# Side-chain replacements in a nanobody against a cupin protein

The target was the Cupin 2 conserved barrel domain protein of Desulfocurvibacter africanus.

Target sequence: MSESQEKASSRPGPSRKIVVLEDSFRVTEMTLPPGGEVRPHRHTWMTDVFYGLAGELLLKVEGQEAFRLACGASAEVRPGLLHGARNVGADEGRFLLVQHGGRYDFVEPSEDMAE

Starting nanobody, numbered sequentially along the chain: QVQLQESGGGLVQAGGSLRLSCAASGGTFSKYAFAWFRQAPGKAREFAAGIRRSGSSTDYEDSVKGRFTISRDNAKNTMYLQMNSLKPEDTAVYYCAAVRGGGSPQFNEEYDLSYWGKGTQVTVSS

The two are predicted to dock like this:
Amino acid sequence: MSESQEKASSRPGPSRKIVVLEDSFRVTEMTLPPGGEVRPHRHTWMTDVFYGLAGELLLKVEGQEAFRLACGASAEVRPGLLHGARNVGADEGRFLLVQHGGRYDFVEPSEDMAE
Amino acid sequence: QVQLQESGGGLVQAGGSLRLSCAASGGTFSKYAFAWFRQAPGKAREFAAGIRRSGSSTDYEDSVKGRFTISRDNAKNTMYLQMNSLKPEDTAVYYCAAVRGGGSPQFNEEYDLSYWGKGTQVTVSS
């Protein structure tokens, strides 16, 4: 029953343009097509900072109300918190993703459960 | 922290085969996605092949597709790269790399990997 709801997680993912890449500090320009998604995940050590550039983007962070990431708006996601983003608009969405404070990883809830 | 050690490199004639191994220690092997990158003389280190945690999904660079096969044996904490039909252009240092989780569709770039082995030389003579 619950597995049928995971079809929404097949939305197209982001494309990425690297701006800065260092061991514990990364800056990436992210682009989401209409209906696109950064799937729910967490980082064990890194802090994510989202900075809106264009489009109608919705950021969801565990334990918080959804946040509209408008042009010029920003939000911080501390390590360990489950989060994701969706383009809920009809046009291309863009945001800057700054990641800092630790080693990179990318942990999805389903991957943890499968093992 | 996971530690990675490559083995199986060497000198081989064009058309030959080699099997690279990457032994992982210091962590829970099944929680990691793995990749092989290679660096030819004077070039940037580039993705060659990747395998997700479950082994159900693999990716290959176009120039090696059909010739290289990545696999993993979670019981032996080891990842493998079977390289067939080798060409002189495959000459490079091959690096094993890993990232915890690695379930996202974007783990095939150098910056998607957090742990790196020291590399093993593969030389393909004509």
């Amino acid at each position: 029953m619950s597995e049928s709801q995971e079809k929404a997680s097949s939305r197209p993912g982001p494309s990425r343009k690297i701006v800065v890449l260092e061991d514990s500090f990364r800056v990436t320009e992210m682009t989401l097509p209409p209906g696109g998604e950064v799937r729910p995940h967490r980082h064990t050590w890194m802090t994510d900072v989202f900075y809106g550039l264009a489009g109608e983007l919705l950021l969801k962070v565990e334990g918080q109300e959804a946040f509209r990431l408008a042009c010029g708006a920003s939000a911080e996601v501390r390590p360990g918190l489950l989060h994701g983003a969706r383009n809920v608009g009809a046009d291309e969405g863009r945001f800057l993703l700054v990641q800092h404070g630790g080693r990179y990883d990318f942990v999805e809830p389903s991957e943890d459960m499968a093992e | 922290q996971v530690q990675l050690q490559e083995s199986g490199g060497g000198l081989v004639q064009a058309g030959g085969s080699l099997r690279l191994s990457c032994a992982a220690s210091g962590g829970t092997f099944s929680k990691y996605a793995f990749a092989w990158f290679r660096q030819a003389p004077g070039k940037a280190r580039e993705f060659a092949a990747g395998i997700r945690r479950s082994g159900s999904s693999t990716d290959y660079e176009d120039s090696v597709k059909g010739r290289f096969t990545i696999s993993r044996d979670n019981a032996k904490n080891t990842m493998y790269l079977q390289m067939n039909s080798l060409k002189p252009e495959d000459t490079a240092v091959y690096y094993c790399a890993a990232v915890r989780g690695g379930g996202s569709p974007q783990f095939n770039e150098e910056y998607d990997l957090s742990y790196w082995g020291k590399g093993t030389q593969v030389t393909v003579s004509s």

All structures and binding outcomes described here were predicted by computation, and none was measured.

## CDR3 along the target loop around Phe106

The first design changed binder Arg100 to Asn and Pro105 to Gln, both in CDR3, and was predicted to bind better than the starting nanobody. Asn100 exchanged the salt bridge with target Asp105 for a hydrogen bond, kept the bonds to target Thr44 and Phe106, and packed against target Trp45. Gln105 lay against target Phe106, whereas the proline had made no lasting contact, and binder Ser104 left that ring to bond with target Glu108. Neither replacement could be credited alone, and this design became the reference, the best so far against which the next was compared.

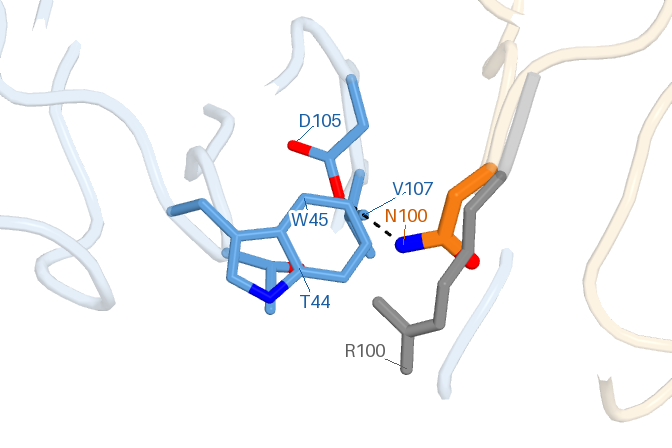
Binder Arg100 to Asn, with the old side chain in gray, the new one in orange, and target Thr44, Trp45, Asp105 and Val107 in blue. Here and below, any dashes link polar atoms that lie close in one sampled model; only those that persist from model to model count as bonds in the text.

Replacing binder Gly102 with Ser left predicted binding about the same. The serine preserved the backbone pairing with target Phe106 and added hydrogen bonds to that backbone and to target Glu108. However, the pose shifted and binder Ser104 lost its own bonds to target Glu108, so gains and losses may have cancelled. The reference kept Gly102.

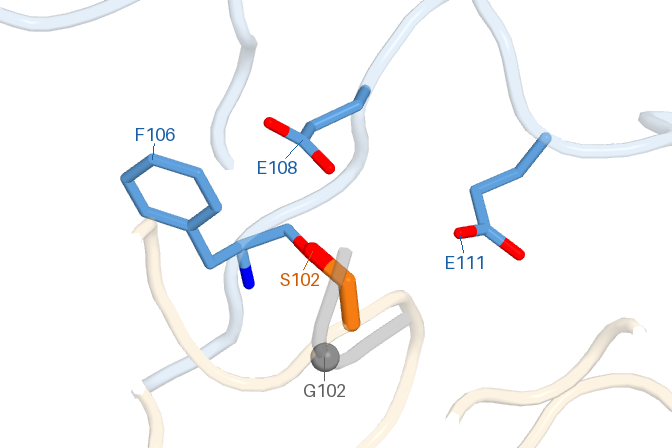
Binder Gly102 to Ser, beside target Phe106, Glu108 and Glu111.

With binder Thr58 changed to Val in CDR2 and Asn100 back to Arg, predicted binding was stronger. Neither residue at position 58 made steady contact with the target. Arg100 formed salt bridges with target Asp105 and Glu115 and reached target Met113, against which binder Lys31 now also rested. A long, positive side chain plausibly suited this acidic stretch, although an indirect contribution from Val58 could not be excluded. Both replacements entered the reference, alongside Gln105.

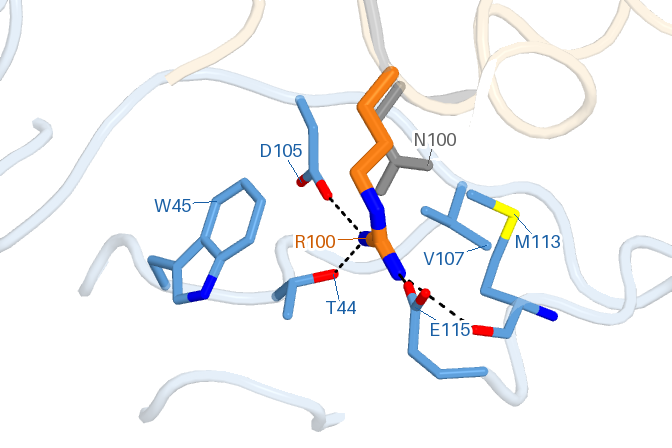
Binder Asn100 to Arg, among target Thr44, Trp45, Asp105, Met113 and Glu115.

A design combining binder Gly101 to Glu with Tyr115 to Gln was predicted to bind far worse and was set aside. Gly101 had grazed target Phe106, Glu111 and Met113, while Tyr115 had lain against target Arg103. The new complex could not be modelled reliably. An added negative charge near target Glu111 and the loss of the aromatic ring were both possible causes.

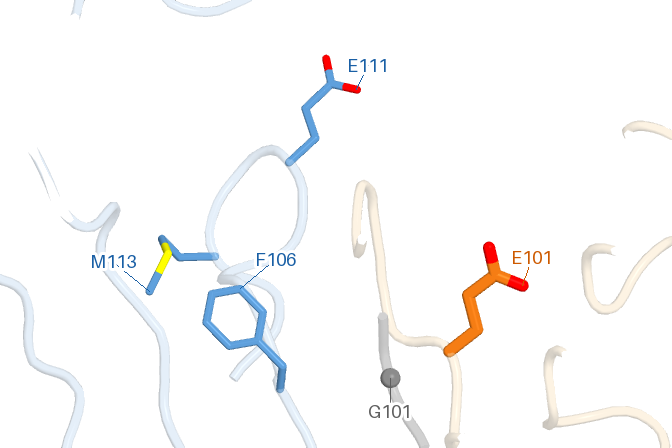
Binder Gly101 to Glu, with target Phe106, Glu111 and Met113.

Changing binder Ser104 to Ala and Tyr115 to Arg made predicted binding much weaker, and the reference stood. Ser104 had hydrogen-bonded to target Arg39 and Glu108, which the methyl side chain of alanine cannot do, and Arg115 would bring a like charge toward target Arg103. With no dependable pose for the design, both explanations remained inferences.

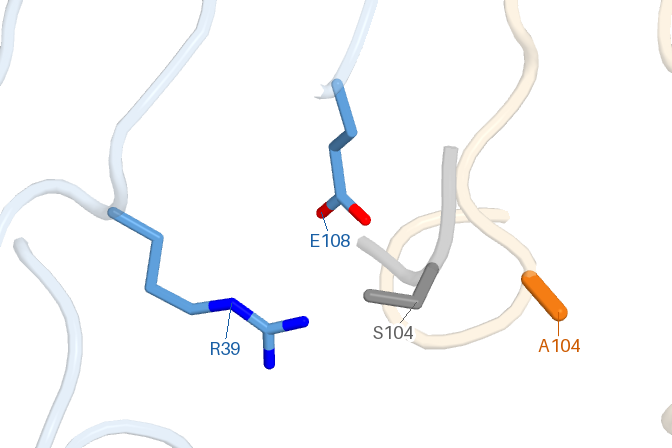
Binder Ser104 to Ala, superimposed on the reference pose near target Arg39 and Glu108.

## The end of CDR3 and the surface around target Tyr104

The single replacement of binder Asp112 with Glu was predicted to bind better. Both acids only brushed target Tyr104, so their direct contacts did not explain the gain. The neighbouring binder Tyr111 acquired a hydrogen bond to target Arg16, suggesting that the extra methylene group let the loop settle differently. Glu112 was carried into the reference.

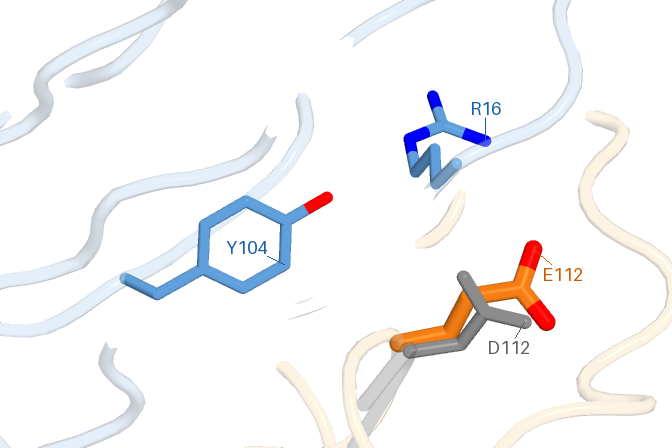
Binder Asp112 to Glu, with target Arg16 and Tyr104.

When binder Ser114 was changed to Trp and Tyr115 to Glu, predicted binding fell sharply. Ser114 had fitted against target Arg103 and Tyr104, bonding through its backbone to the former and through its hydroxyl to the backbone of the latter. No trustworthy pose emerged. The indole may have been too large for this site, and Glu115 removed the ring that had met target Arg103, even though it offered a complementary charge. Neither was retained.

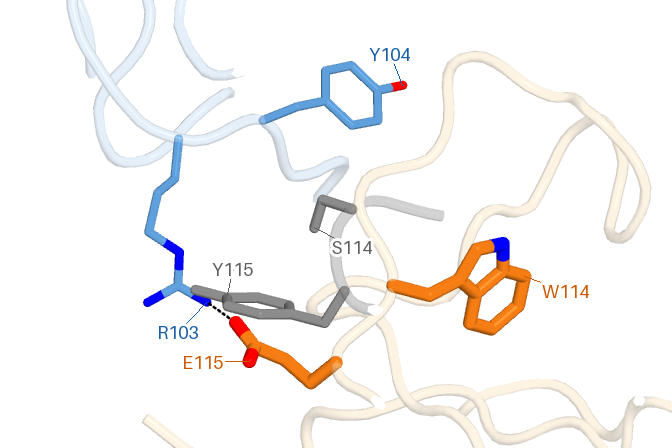
Binder Ser114 to Trp and Tyr115 to Glu, beside target Arg103 and Tyr104.

The next design changed binder Gly102 to Phe and Gly103 to Leu, and was predicted to bind much worse. In the reference, the backbone of Gly102 had paired with that of target Phe106, and the backbone of Gly103 had bonded to target Glu111. Glycine permits close approach and unusual backbone angles, which bulky side chains may have prevented, although the new placement was too uncertain to show this. Both glycines stayed.

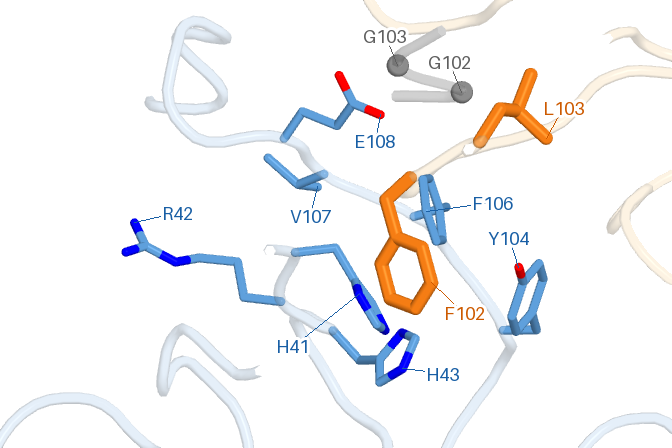
Binder Gly102 to Phe and Gly103 to Leu, overlaid on the reference pose with target His41, Arg42, His43, Tyr104 and Phe106.

Binder Ser57 to Asn in CDR2, together with Ser114 to Thr, gave far weaker predicted binding. Position 57 had no stable contact before or after. Thr114 still packed against target Arg103 and Tyr104 but lacked the serine's hydrogen bond to the Tyr104 backbone. Its added methyl group may have turned the hydroxyl away, at a cost in this version of the loop, though the effect of Asn57 was not separated. The reference was unchanged.

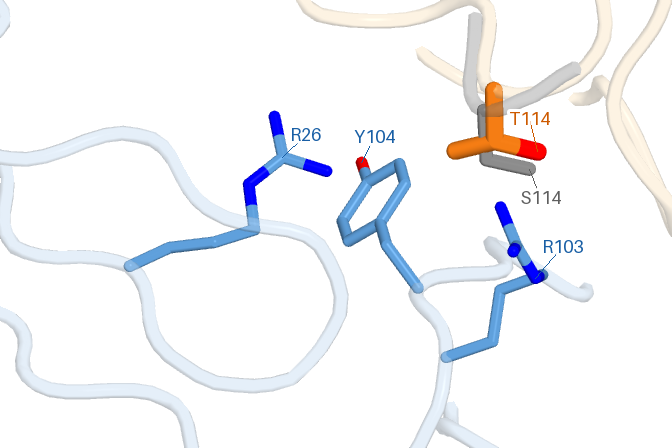
Binder Ser114 to Thr, with target Arg26, Arg103 and Tyr104.

## The target strands at Ile18 and Leu21 and the adjoining loop

A design with binder Tyr111 changed to Ile and Ser114 to Thr was predicted to bind far worse and was not kept. Tyr111 had covered target Arg16, Ile18 and Leu21, with a side-chain hydrogen bond to Arg16 and a backbone bond to target Arg26. Isoleucine is hydrophobic but shorter and has no hydroxyl, and Thr114 may again have disturbed the bond to target Tyr104. No reliable pose was available to distinguish these effects.

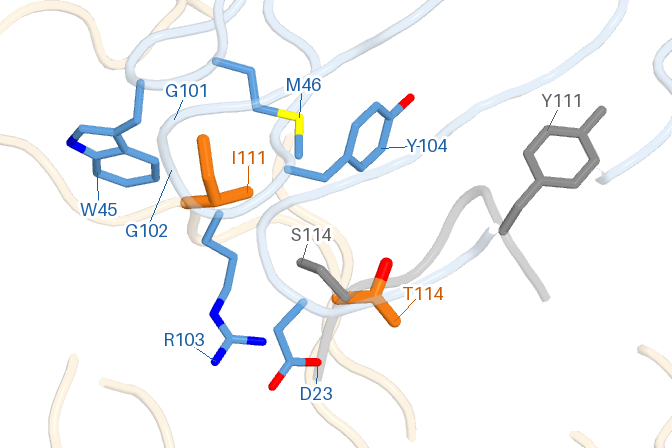
Binder Tyr111 to Ile and Ser114 to Thr, placed on the reference pose with target Asp23, Trp45, Met46, Arg103 and Tyr104.

Replacing binder Thr28 with Ala in CDR1 and Tyr111 with Asp greatly weakened predicted binding. Alanine removed the hydroxyl that had bonded to target Glu115, while aspartate offered a short, charged group to the nonpolar side chains of target Ile18 and Leu21. Either could have been costly, and the binder's position was left unresolved. Both replacements were dropped.

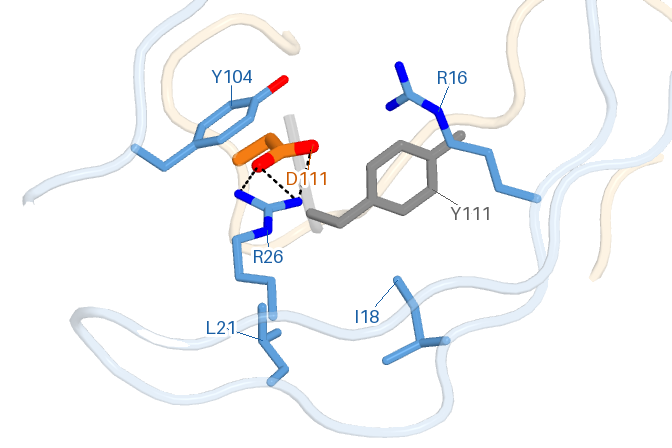
Binder Tyr111 to Asp, with target Arg16, Ile18, Leu21, Arg26 and Tyr104.

For binder Thr28 to Ser combined with Ser114 to Asp, predicted binding was much weaker, and the reference remained in place. Ser28 could in principle have kept the bond to target Glu115. The carboxylate of Asp114, however, could not donate a hydrogen bond as a hydroxyl can, and might have been poorly accommodated against the backbone of target Tyr104. The model gave no secure arrangement in which to check this.

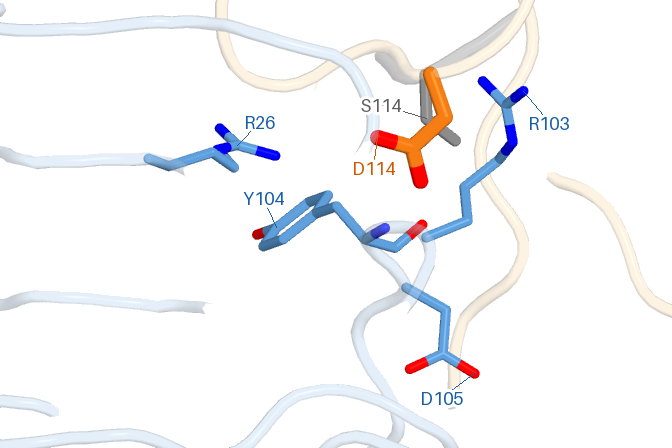
Binder Ser114 to Asp, superimposed on the reference pose beside target Arg26, Arg103, Tyr104 and Asp105.

Binder Ser57 to Asn, Tyr111 to Ile and Ser114 to Thr were then combined, and the design was predicted to bind far worse. Its contacts could not be assigned with confidence. Asn57, at a position without steady target contact in the reference, evidently did not compensate for the pair of CDR3 replacements, and the design was discarded.

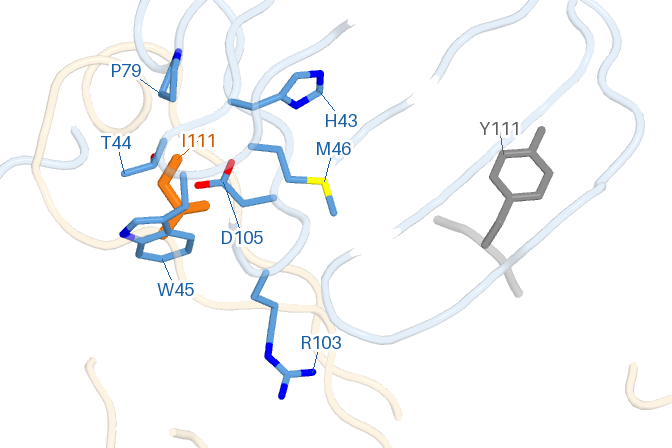
Binder Tyr111 to Ile, overlaid on the reference pose near target His43, Thr44, Trp45, Met46 and Arg103.

Changing binder Val99 to Ala and Tyr115 to Asn led to a large loss of predicted binding. Val99 had rested on target Tyr104 and Asp105, and Tyr115 on target Arg103. Neither smaller residue held a contact, and the nanobody adopted a different pose, suggesting that packing at one or both ends of CDR3 helped to orient it. The reference was retained.

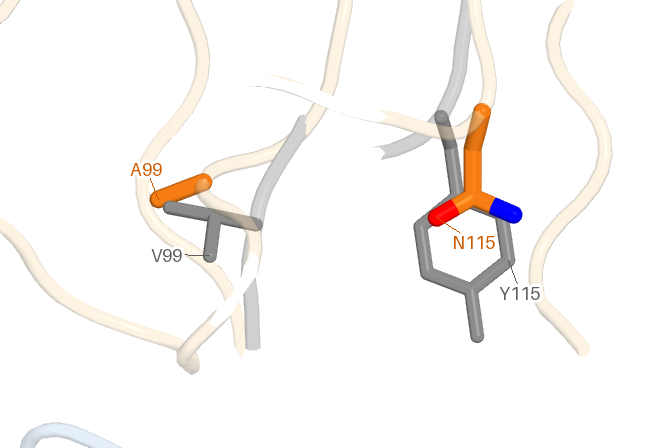
Binder Val99 to Ala and Tyr115 to Asn, with the earlier binder laid onto the new pose and no target residue near enough to draw.

A design changing binder Tyr111 to Ile, Leu113 to Phe and Ser114 to Thr was predicted to bind better, and it became the reference. Ile111 lost the hydrogen bond to target Arg16 but kept the packing on the strands and the backbone bond to target Arg26. Thr114 lay against target Arg103 and Tyr104 without the serine's hydrogen bonds, while binder Arg53 gained a salt bridge with target Glu108.

Only Phe113 distinguished this design from the earlier Ile111 and Thr114 pair, which had been predicted to bind far worse, so it accounted for the reversal. Yet, like the leucine before it, it made no persistent contact with the target. It may have acted within the nanobody, supporting a CDR3 shape that accommodated the other two replacements.

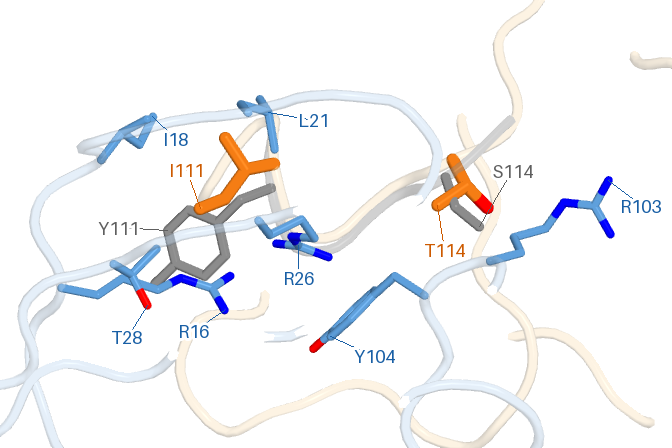
Binder Tyr111 to Ile and Ser114 to Thr, with target Arg16, Ile18, Leu21, Arg26, Arg103 and Tyr104.

## The middle of CDR3 beside target Phe106 and Glu108

Binder Gly103 to Arg, made alone, was predicted to bind much worse. In the current reference, Gly103 paired its backbone with that of target Phe106. The arginine only skimmed target Phe106 and Glu108, and binder Arg53 lost its salt bridge with the latter. The backbone pairing probably depended on the small size or flexibility of glycine, a reading consistent with the earlier design containing Leu103. Gly103 was kept.

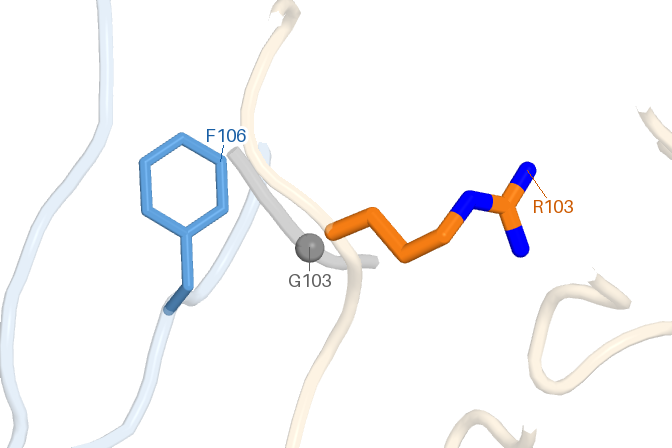
Binder Gly103 to Arg, beside target Phe106.

With binder Ser104 changed to Phe and Tyr115 to Leu, predicted binding was far weaker. Ser104 had sat against target Phe106 in this reference, but the larger phenylalanine made only glancing contact. Leu115 retained neither the tyrosine's packing nor its hydrogen bond with target Arg103, and binder Arg100 and Gly102 lost bonds to target Met113 and Glu108, respectively. The loss could not be divided between the replacements, and neither was adopted.

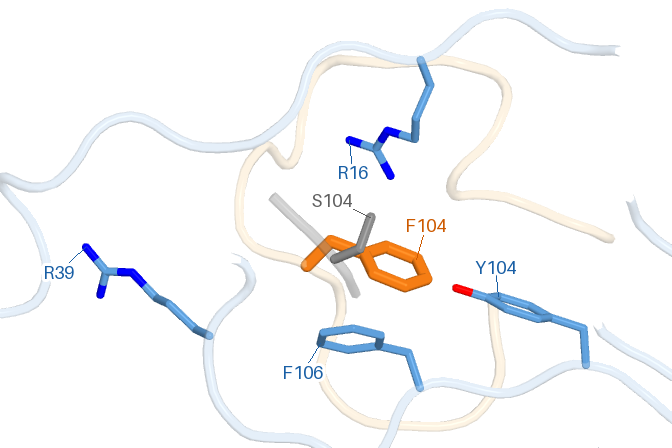
Binder Ser104 to Phe, with target Arg16, Arg39, Tyr104 and Phe106.

## The interface as a whole

The best design overall carried binder Thr58 to Val, Pro105 to Gln, Tyr111 to Ile, Asp112 to Glu, Leu113 to Phe and Ser114 to Thr. It was predicted to bind far better than the starting nanobody, and its interface was modelled with confidence.

Final sequence: QVQLQESGGGLVQAGGSLRLSCAASGGTFSKYAFAWFRQAPGKAREFAAGIRRSGSSVDYEDSVKGRFTISRDNAKNTMYLQMNSLKPEDTAVYYCAAVRGGGSQQFNEEIEFTYWGKGTQVTVSS

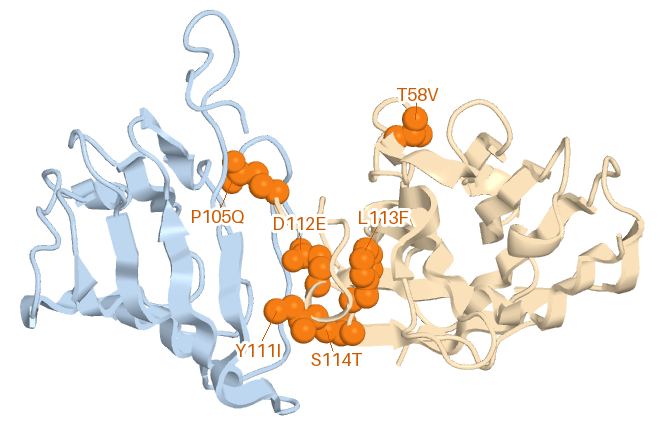
The final complex, with the target in pale blue, the binder in pale orange, and side chains that differ from the start as orange spheres.

The predictions favored an interface carried mainly by CDR3, with charges matched to each part of the target. Binder Arg100 and the CDR2 residue Arg53 met the acidic loop containing target Asp105, Glu108 and Glu111, while binder Glu109 and Glu112 formed salt bridges with target Arg16. Small residues at binder positions 102 to 104 allowed close approach to target Phe106, with glycine preferred at 103 and serine tolerated at 102. Binder Gln105 and Gln106 supplied hydrogen bonds to the target backbone.

Packing came from binder Val99 on target Tyr104, from Tyr115 on target Arg103, and from a sizeable hydrophobic side chain at binder position 111 over target Ile18 and Leu21. Binder position 114 suited a small hydroxyl-bearing residue, but Thr114 and Ile111 were favored only in the company of Phe113.

The predictions argued against bulky residues in the binder's glycine-rich stretch, aspartate at 111 or 114, tryptophan at 114, and any tested replacement of Tyr115. Apart from Gly103 to Arg, these cautions came from combined replacements and were less certain for any one position.